# Reshaping a nanobody against a Synergistales nucleotidyltransferase domain

The target was a nucleotidyltransferase domain-containing protein from Synergistales, possibly one domain of a larger chain. The site comprised a helix near the N-terminus, a strand near the C-terminus and a neighbouring short helix and loop.

Target sequence: MRMDHTKDFLLDIRKAVDAVLKSGLDIEAIYLFGSYAYGEPNEASDIDLYVVLSDDSKSQIRAIDAMEKIGMEIFKSDVYNVEILAGFADDFLSRTSLPTIEKTISDKGVVLYERSA

Starting nanobody: QVQLVETGGGLVQAGGSLRLSCAASGNFSKMIAMGWYRQAPGKQRELVAAIIGDYITEYADSVQGRFTISRDNAKNAVYLQMNSLTPEDTAVYFCNALFLYGADREGEYYYWGQGTQVTVSS

The two are predicted to dock like this:
């Protein structure tokens, strides 16, 4: 059983994005935020991801259930120290009008995935 | 398809400097993060330096203050300036890069170069 991971955050970011995309959820974008996007990262820093879900999926799943589903895929991928937030696209956009984490992510986050036009 | 090609390795005396270069070529959307890793004989590959986006950097403790990572977006290149080299820096140095993911889930977005040898003599 592996309790610690080797320090390789680019590989960990790649694995985390792959896990999010394998979840089967309808995803519009994935942002990196926190220390690795606009702070001072170190060995103890979490990889913070915000997953933007398609509004079409609102009738099928709640955001917290989506976060649990993503978390399970990340656990299966042996990626540790990853924190997941998720929100539907309309909710994400509306929250950027207030001093929220979504506004910070919109202003300073690093886009890791976006749906092709 | 993307290729990463490292250059700039070689033999140098302790206390010397080298500058490694890694250039990306092929069809890709955007390089979002790049790193330099190294592997000495009999050891695991370890992170040396990484740059995320245009300016967020991280360094291994053993190279902090001696090595500097940078990128040139116009050339799709990343560099590692290595100063005050010691024999413990002897290794094969690998470049890697993470590219912006798209809706095409069959593409590869994470690539490694083939490596360049750095040898520091005492």
């Amino acid at each position: 059983m592996r309790m610690d991971h080797t320090k390789d955050f680019l590989l960990d970011i790649r694995k985390a994005v792959d896990a999010v995309l394998k979840s089967g959820l309808d995803i519009e974008a994935i942002y990196l935020f926190g220390s690795y996007a606009y702070g001072e990262p170190n060995e103890a820093s979490d990889i913070d991801l915000y997953v933007v879900l398609s509004d079409d999926s609102k009738s099928q799943i709640r955001a917290i259930d989506a976060m649990e589903k993503i978390g399970m895929e990340i656990f299966k991928s042996d990626v540790y120290n990853v924190e997941i937030l998720a929100g539907f696209a309309d909710d994400f956009l509306s929250r950027t009008s207030l001093p929220t984490i979504e506004k910070t992510i919109s202003d300073k986050g690093v886009v890791l995935y976006e749906r092709s036009a | 398809q993307v290729q990463l090609v490292e250059t700039g390795g070689g033999l140098v005396q302790a206390g010397g400097s080298l500058r490694l270069s890694c250039a990306a070529s092929g069809n890709f959307s955007k390089m979002i993060a790049m790193g330099w890793y190294r592997q000495a004989p009999g050891k695991q590959r370890e992170l040396v330096a990484a740059i995320i986006g245009d300016y967020i950097t991280e360094y291994a403790d053993s190279v902090q203050g001696r090595f500097t990572i940078s990128r040139d977006n116009a050339k799709n290149a990343v560099y590692l300036q290595m100063n005050s080299l010691t024999p413990e820096d002897t290794a094969v140095y690998f470049c890697n890069a993470l590219f912006l993911y798209g809706a095409d889930r069959e593409g590869e977005y994470y690539y490694w170069g083939q490596g360049t040898q750095v040898t520091v003599s005492s």

All structures, and all verdicts on whether a change helped binding, came from computation rather than experiment. Numbering runs sequentially along each chain, not by an antibody scheme. Each step altered the nanobody and was compared with the working design, the best so far.

## Step 1: Y110→L

The binder's Y110, in CDR3, lay against L10, L11 and R14 of the target helix. Leucine was predicted to be damaging, and the variant had no reliable placement on the target. A broad aromatic ring probably covers these side chains better than leucine can.

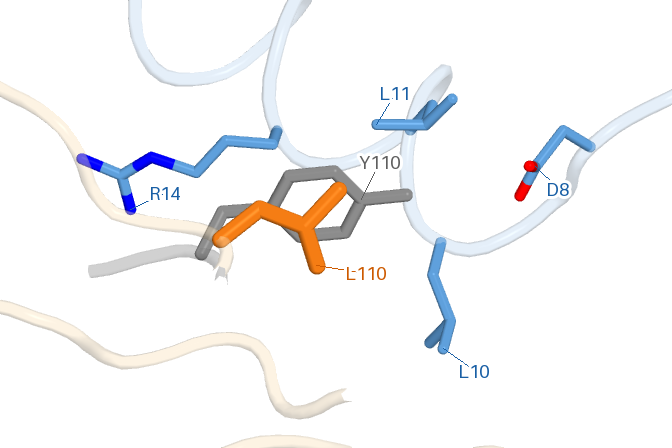
Y110→L beside target D8, L10, L11 and R14, with the old side chain gray, the new one orange and the target's residues blue. Dashes in these pictures mark polar contacts in a single prediction; only those that persist from model to model count as bonds in the text.

## Step 2: L98→I

L98, also in CDR3, rested on target I13 and R14. Predicted binding was reduced with isoleucine, and the complex became uncertain. The two residues are isomers, so the likely problem was shape: isoleucine branches closer to the backbone.

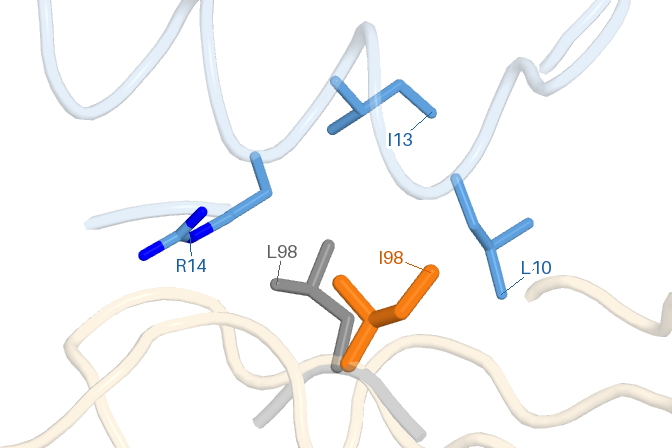
L98→I, superimposed on the earlier pose, near target L10, I13 and R14.

## Step 3: I52→Y/Y110→S

I52 in CDR2 touched target F9, L32 and Y36, while binder Y110 covered the helix. The modelled interface deteriorated, leaving no dependable pose. Tyrosine may have crowded the first patch, or serine may have left the second bare.

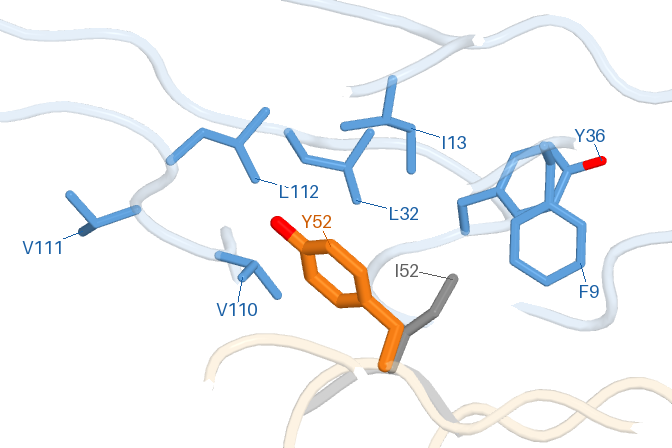
I52→Y, superimposed on the earlier pose, near target F9, L32, Y36 and L112.

## Step 4: N96→R/L100→Q

In CDR3, N96 only grazed target L10, whereas L100 lay along V111, L112 and Y113 of the target strand. This variant was predicted to bind more weakly and could not be placed with confidence. Both a bulky charge beside the helix and a polar amide on the strand could have disturbed hydrophobic packing.

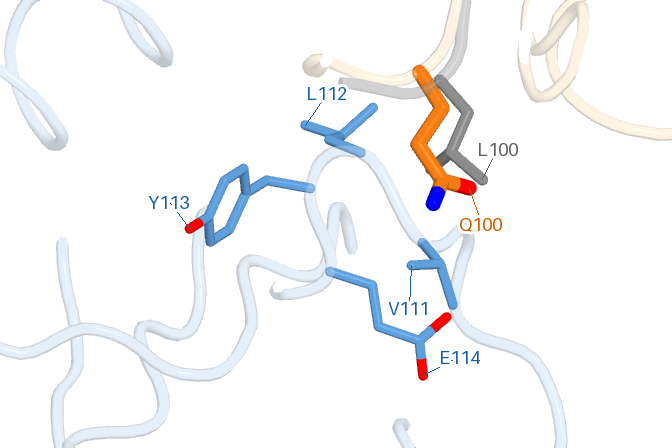
L100→Q beside target V111, L112, Y113 and E114.

## Step 5: I52→G/Y101→D

Binder I52 contacted target F9, L32 and Y36. Y101 in CDR3 touched target V17, L21 and Y113, hydrogen-bonded to D18 and paired its backbone with that of L112. The changes were predicted to be damaging, with no convincing pose. Glycine removed a hydrophobic side chain, and aspartate may have been repelled by target D18.

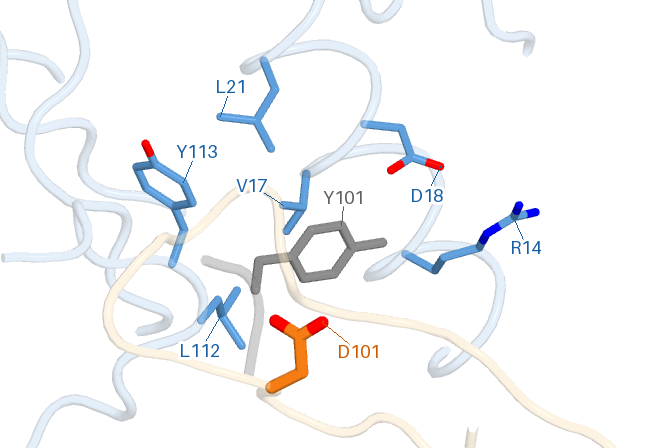
Y101→D, superimposed on the earlier pose, near target V17, D18, L21 and Y113.

## Step 6: I32→R/I56→L

I32 in CDR1 leaned on target L112, and I56 in CDR2 met target Y36, A37, Y38 and P41. Predicted binding was reduced, and the binder's position became unclear. A long, charged arginine seemed a poor partner for the hydrophobic strand, although the leucine may have contributed.

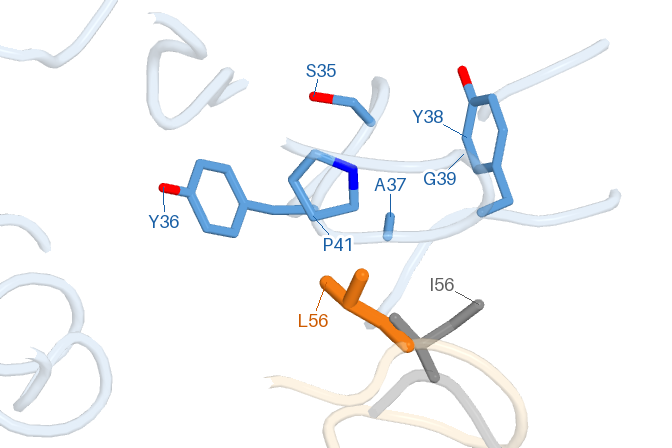
I56→L beside target Y36, A37, Y38 and P41.

## Step 7: G102→N/Y110→Q

G102 in CDR3 brushed target Y113, E114 and S116, and binder Y110 sat over target L10, L11 and R14. The modelled interface deteriorated, and no trustworthy arrangement emerged. Losing the ring, as in steps 1 and 3, might have been enough, so this said little about asparagine.

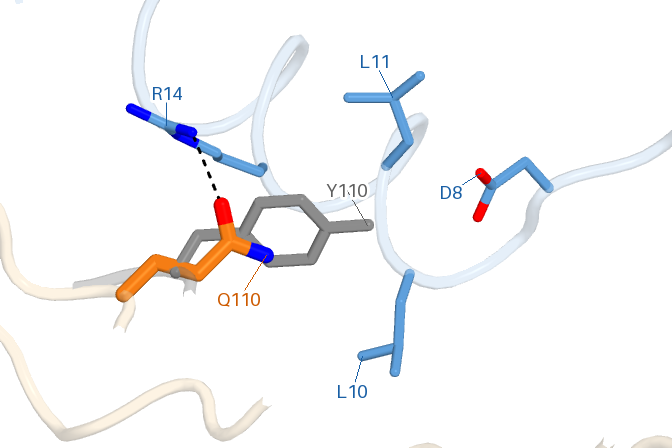
Y110→Q beside target D8, L10, L11 and R14.

## Step 8: I56→N/L100→S

Binder I56 met the target around Y36 and P41, and binder L100 lined the strand. The pair was predicted to be damaging and gave no reliable complex. Serine probably covered too little of the strand, but its effect could not be separated from that of asparagine.

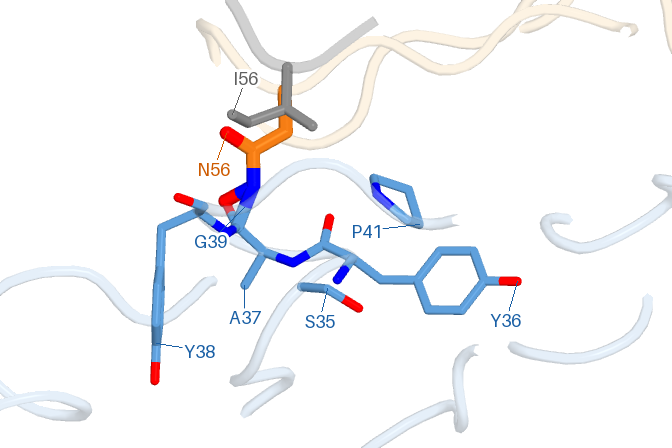
I56→N beside target Y36, A37, Y38 and P41.

## Step 9: I56→S/G102→R

Binder I56 touched target Y36, A37, Y38 and P41, while G102 hardly reached the end of the strand. Predicted binding was greatly improved, and this became the working design.

S56 hydrogen-bonded to the backbone of target S35 and Y36. R102 lay against target E114 and A117 and formed a salt bridge with E114. Elsewhere, binder A103 paired its backbone with target E114, binder I32 reached target V110, and framework L47 reached target K7. A small hydroxyl plausibly suited the exposed backbone, and a positive charge the glutamate, but neither change was tested alone.

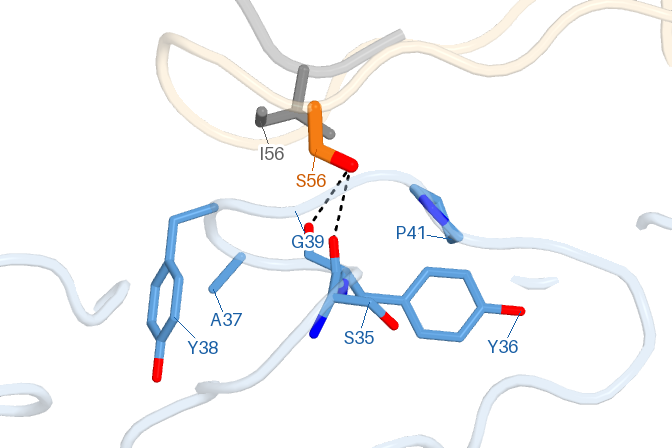
I56→S beside target S35, Y36, A37 and P41.

## Step 10: I52→F/Y109→E

Binder I52 now touched target F9 and Y36. Y109 in CDR3 rested on target R14 and V17, with hydrogen bonds to D18 and the R14 backbone. The variant was predicted to bind far more weakly. It moved to a different pose, with F52 against target M72, F75 and K76, and E109 near the like charges of target D46 and E83. Extra bulk at 52 or an acid facing target D18 may have disfavored the original site.

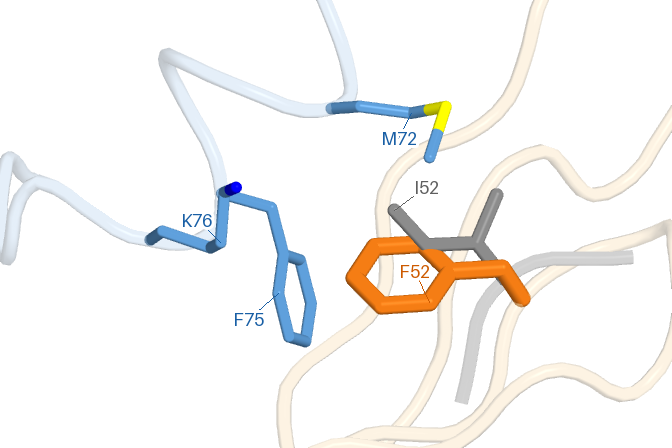
I52→F, with the old binder superimposed on the variant's pose, near target M72, F75 and K76.

## Step 11: L100→V

Binder L100 by now spanned target V111 through E114. Valine was predicted to be damaging. Of those contacts it kept only E114, and a new one between binder E58 and target K7 did not compensate. Valine was probably too short to cover the strand.

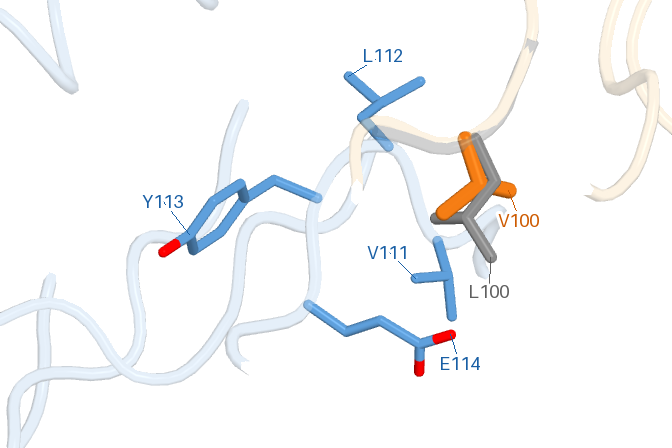
L100→V beside target V111, L112, Y113 and E114.

## Step 12: L100→I

The same binder leucine, lying along target V111 through E114, became isoleucine. The modelled interface deteriorated sharply, and no credible pose remained. Size and hydrophobicity were preserved, so this position appeared to need leucine's particular shape.

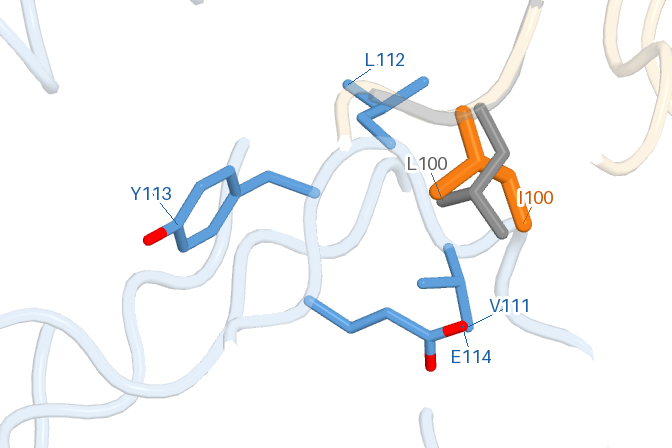
L100→I beside target V111, L112, Y113 and E114.

## Step 13: A33→I/E108→N

A33 in CDR1 touched target L10, and E108 in CDR3 formed a salt bridge with target R14. Predicted binding was greatly reduced, with the binder's placement left uncertain. Isoleucine may have overfilled a tight space, while asparagine lacked the charge for the bridge.

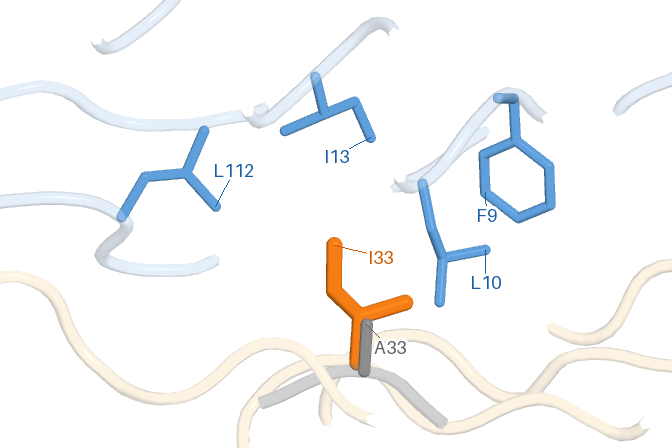
A33→I beside target F9, L10, I13 and L112.

## Step 14: I32→V

Binder I32 contacted target V110 and L112. Trimming it by one carbon was predicted to be advantageous, and V32 entered the working design. It kept only the contact with target V110, so the contacts did not explain the gain. A smaller side chain may have let its neighbours settle more comfortably.

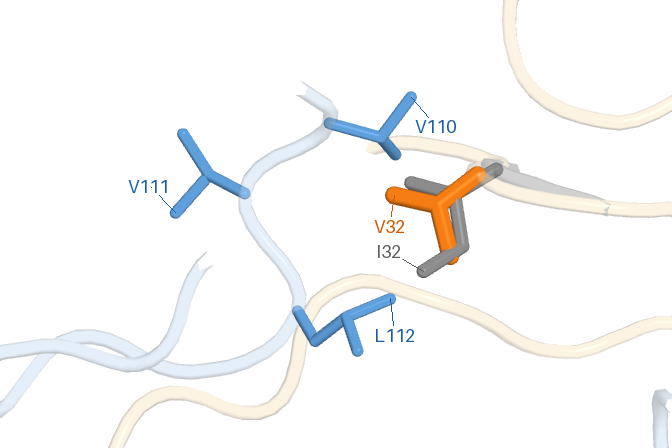
I32→V beside target V110, V111 and L112.

## Step 15: G53→D/Y109→A

G53 in CDR2 skimmed target V110, while binder Y109 lay on target R14 and V17 and hydrogen-bonded to D18. Together the changes were predicted to be highly damaging. D53 pressed against target V110, which binder V32 no longer touched, and A109 made no lasting contact. Binder Y101 took over target V17 and D18, apparently without offsetting the lost ring or the charge on a hydrophobic surface.

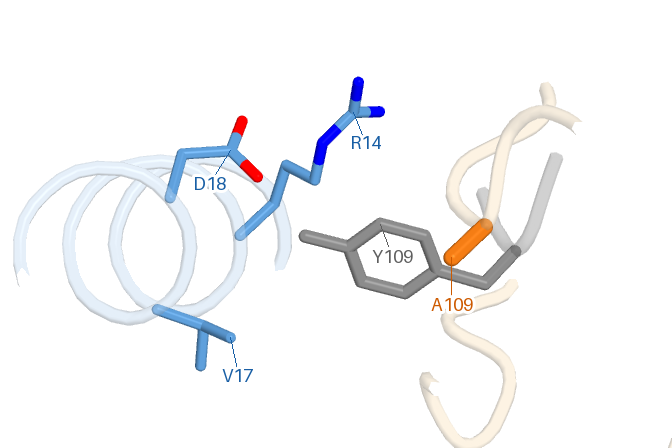
Y109→A beside target R14, V17 and D18.

## Step 16: Y101→F/Y109→F

Binder Y101 touched target L21 and Y113 and made backbone hydrogen bonds with L112 and E114. Binder Y109 engaged target R14, V17 and D18. Without the two hydroxyls, the design was predicted to bind more weakly. F101 kept its contacts, but F109 retained only target R14, and binder E58 left target F9. The lost hydrogen bond to target D18 was a likely cause.

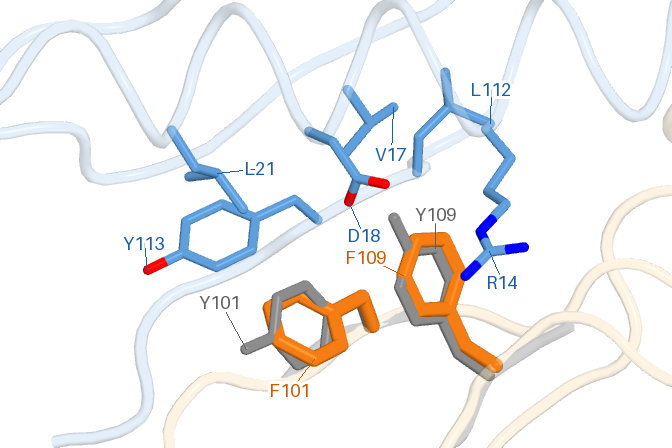
Y101→F/Y109→F near target R14, V17, D18, L21 and Y113.

## Step 17: G53→N/N96→R

Binder G53 and N96 lay just within reach of target V110 and L10, respectively. The modelled interface deteriorated badly, and no pose could be trusted. Light contact need not mean spare room, and either larger residue may have crowded its surroundings.

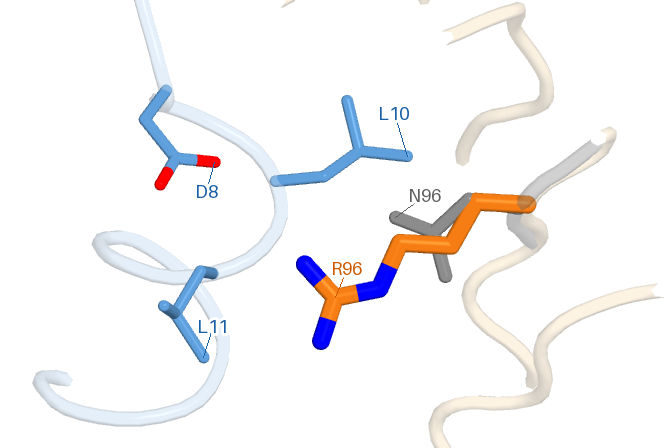
N96→R, superimposed on the earlier pose, near target D8, L10 and L11.

## Step 18: Y101→I/Y109→I

Binder Y101 ran beside the target strand and touched L21, while binder Y109 held target R14, V17 and D18. Predicted binding was reduced. I101 kept its backbone bonds and touched target V17 and Y113, and binder Y55 reached target Y38. I109 contacted only target R14, again suggesting that the bond to D18 mattered.

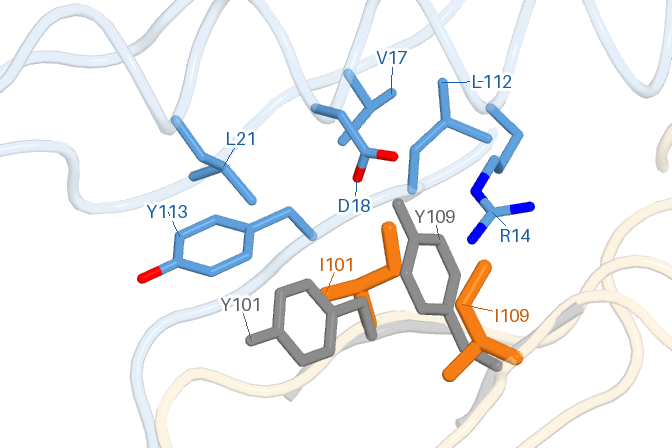
Y101→I/Y109→I near target R14, V17, D18, L21 and Y113.

## Step 19: Y101→L/E106→L

Binder Y101 touched target L21 and Y113 and paired with the strand, while E106 in CDR3 had no persistent target contact. The modelled interface improved, and both changes joined the working design. L101 gave up target L21 but kept Y113 and the backbone bonds, and L106 grazed target Y113. Binder Y109 regained a hydrogen bond to the backbone of target R14. Position 101 evidently did not need a ring, though the gain could not be assigned to either leucine.

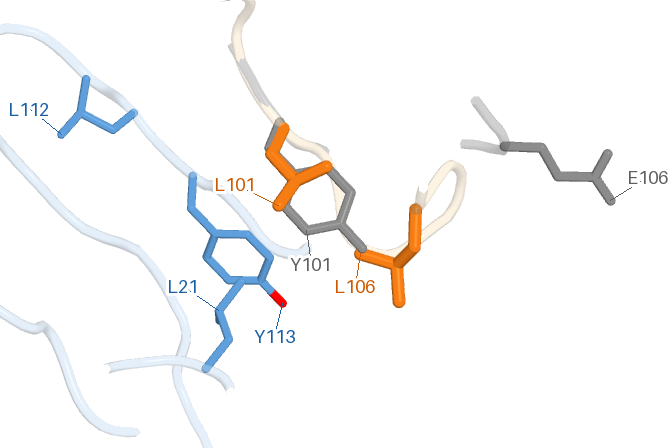
Y101→L/E106→L near target L21, L112 and Y113.

## What this target wants from a binder

The best design came from step 19 and carried I32→V/I56→S/Y101→L/G102→R/E106→L. It had a confidently modelled interface and was predicted to bind far more tightly than the starting nanobody.

Final nanobody: QVQLVETGGGLVQAGGSLRLSCAASGNFSKMVAMGWYRQAPGKQRELVAAIIGDYSTEYADSVQGRFTISRDNAKNAVYLQMNSLTPEDTAVYFCNALFLLRADRLGEYYYWGQGTQVTVSS

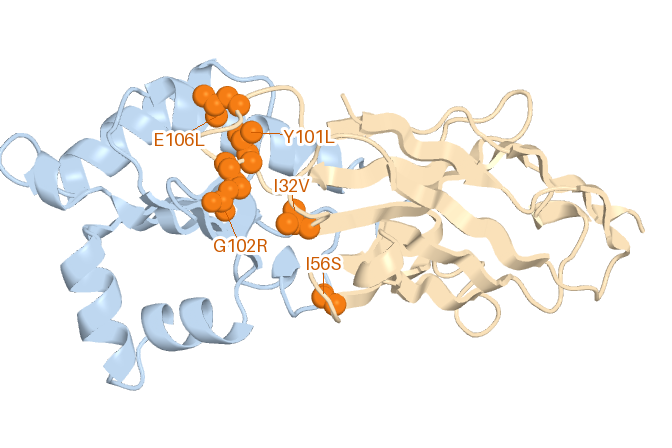
The whole final complex, with the target pale blue, the binder pale orange and side chains that differ from the start shown as orange spheres.

The predictions favored a CDR3 that held both the target's helix and its strand. On the helix, they favored leucine at binder position 98, a tyrosine at 110 to cover target L10, L11 and R14, and a tyrosine at 109 to hydrogen-bond with target D18. Binder E108 added a salt bridge to target R14.

On the strand, they favored leucine at binder 100 and backbone pairing through binder 101 and 103. Arginine at 102, facing target E114, and leucines at 101 and 106 suited this region, although each arrived with another change.

Outside CDR3, the favored binder had compact residues: valine at 32, alanine at 33, glycine at 53 and serine at 56. Binder I52 rested on target Y36, while framework Y37 and L47 met target D8 and F9.

The clearest things to avoid, according to the predictions, were branching near the backbone at binder 98 or 100 and loss of the ring at 110. Paired changes also argued against replacing binder Y109 or I52, putting polar residues at 100, and adding bulk or charge at 32, 33, 53 or 96.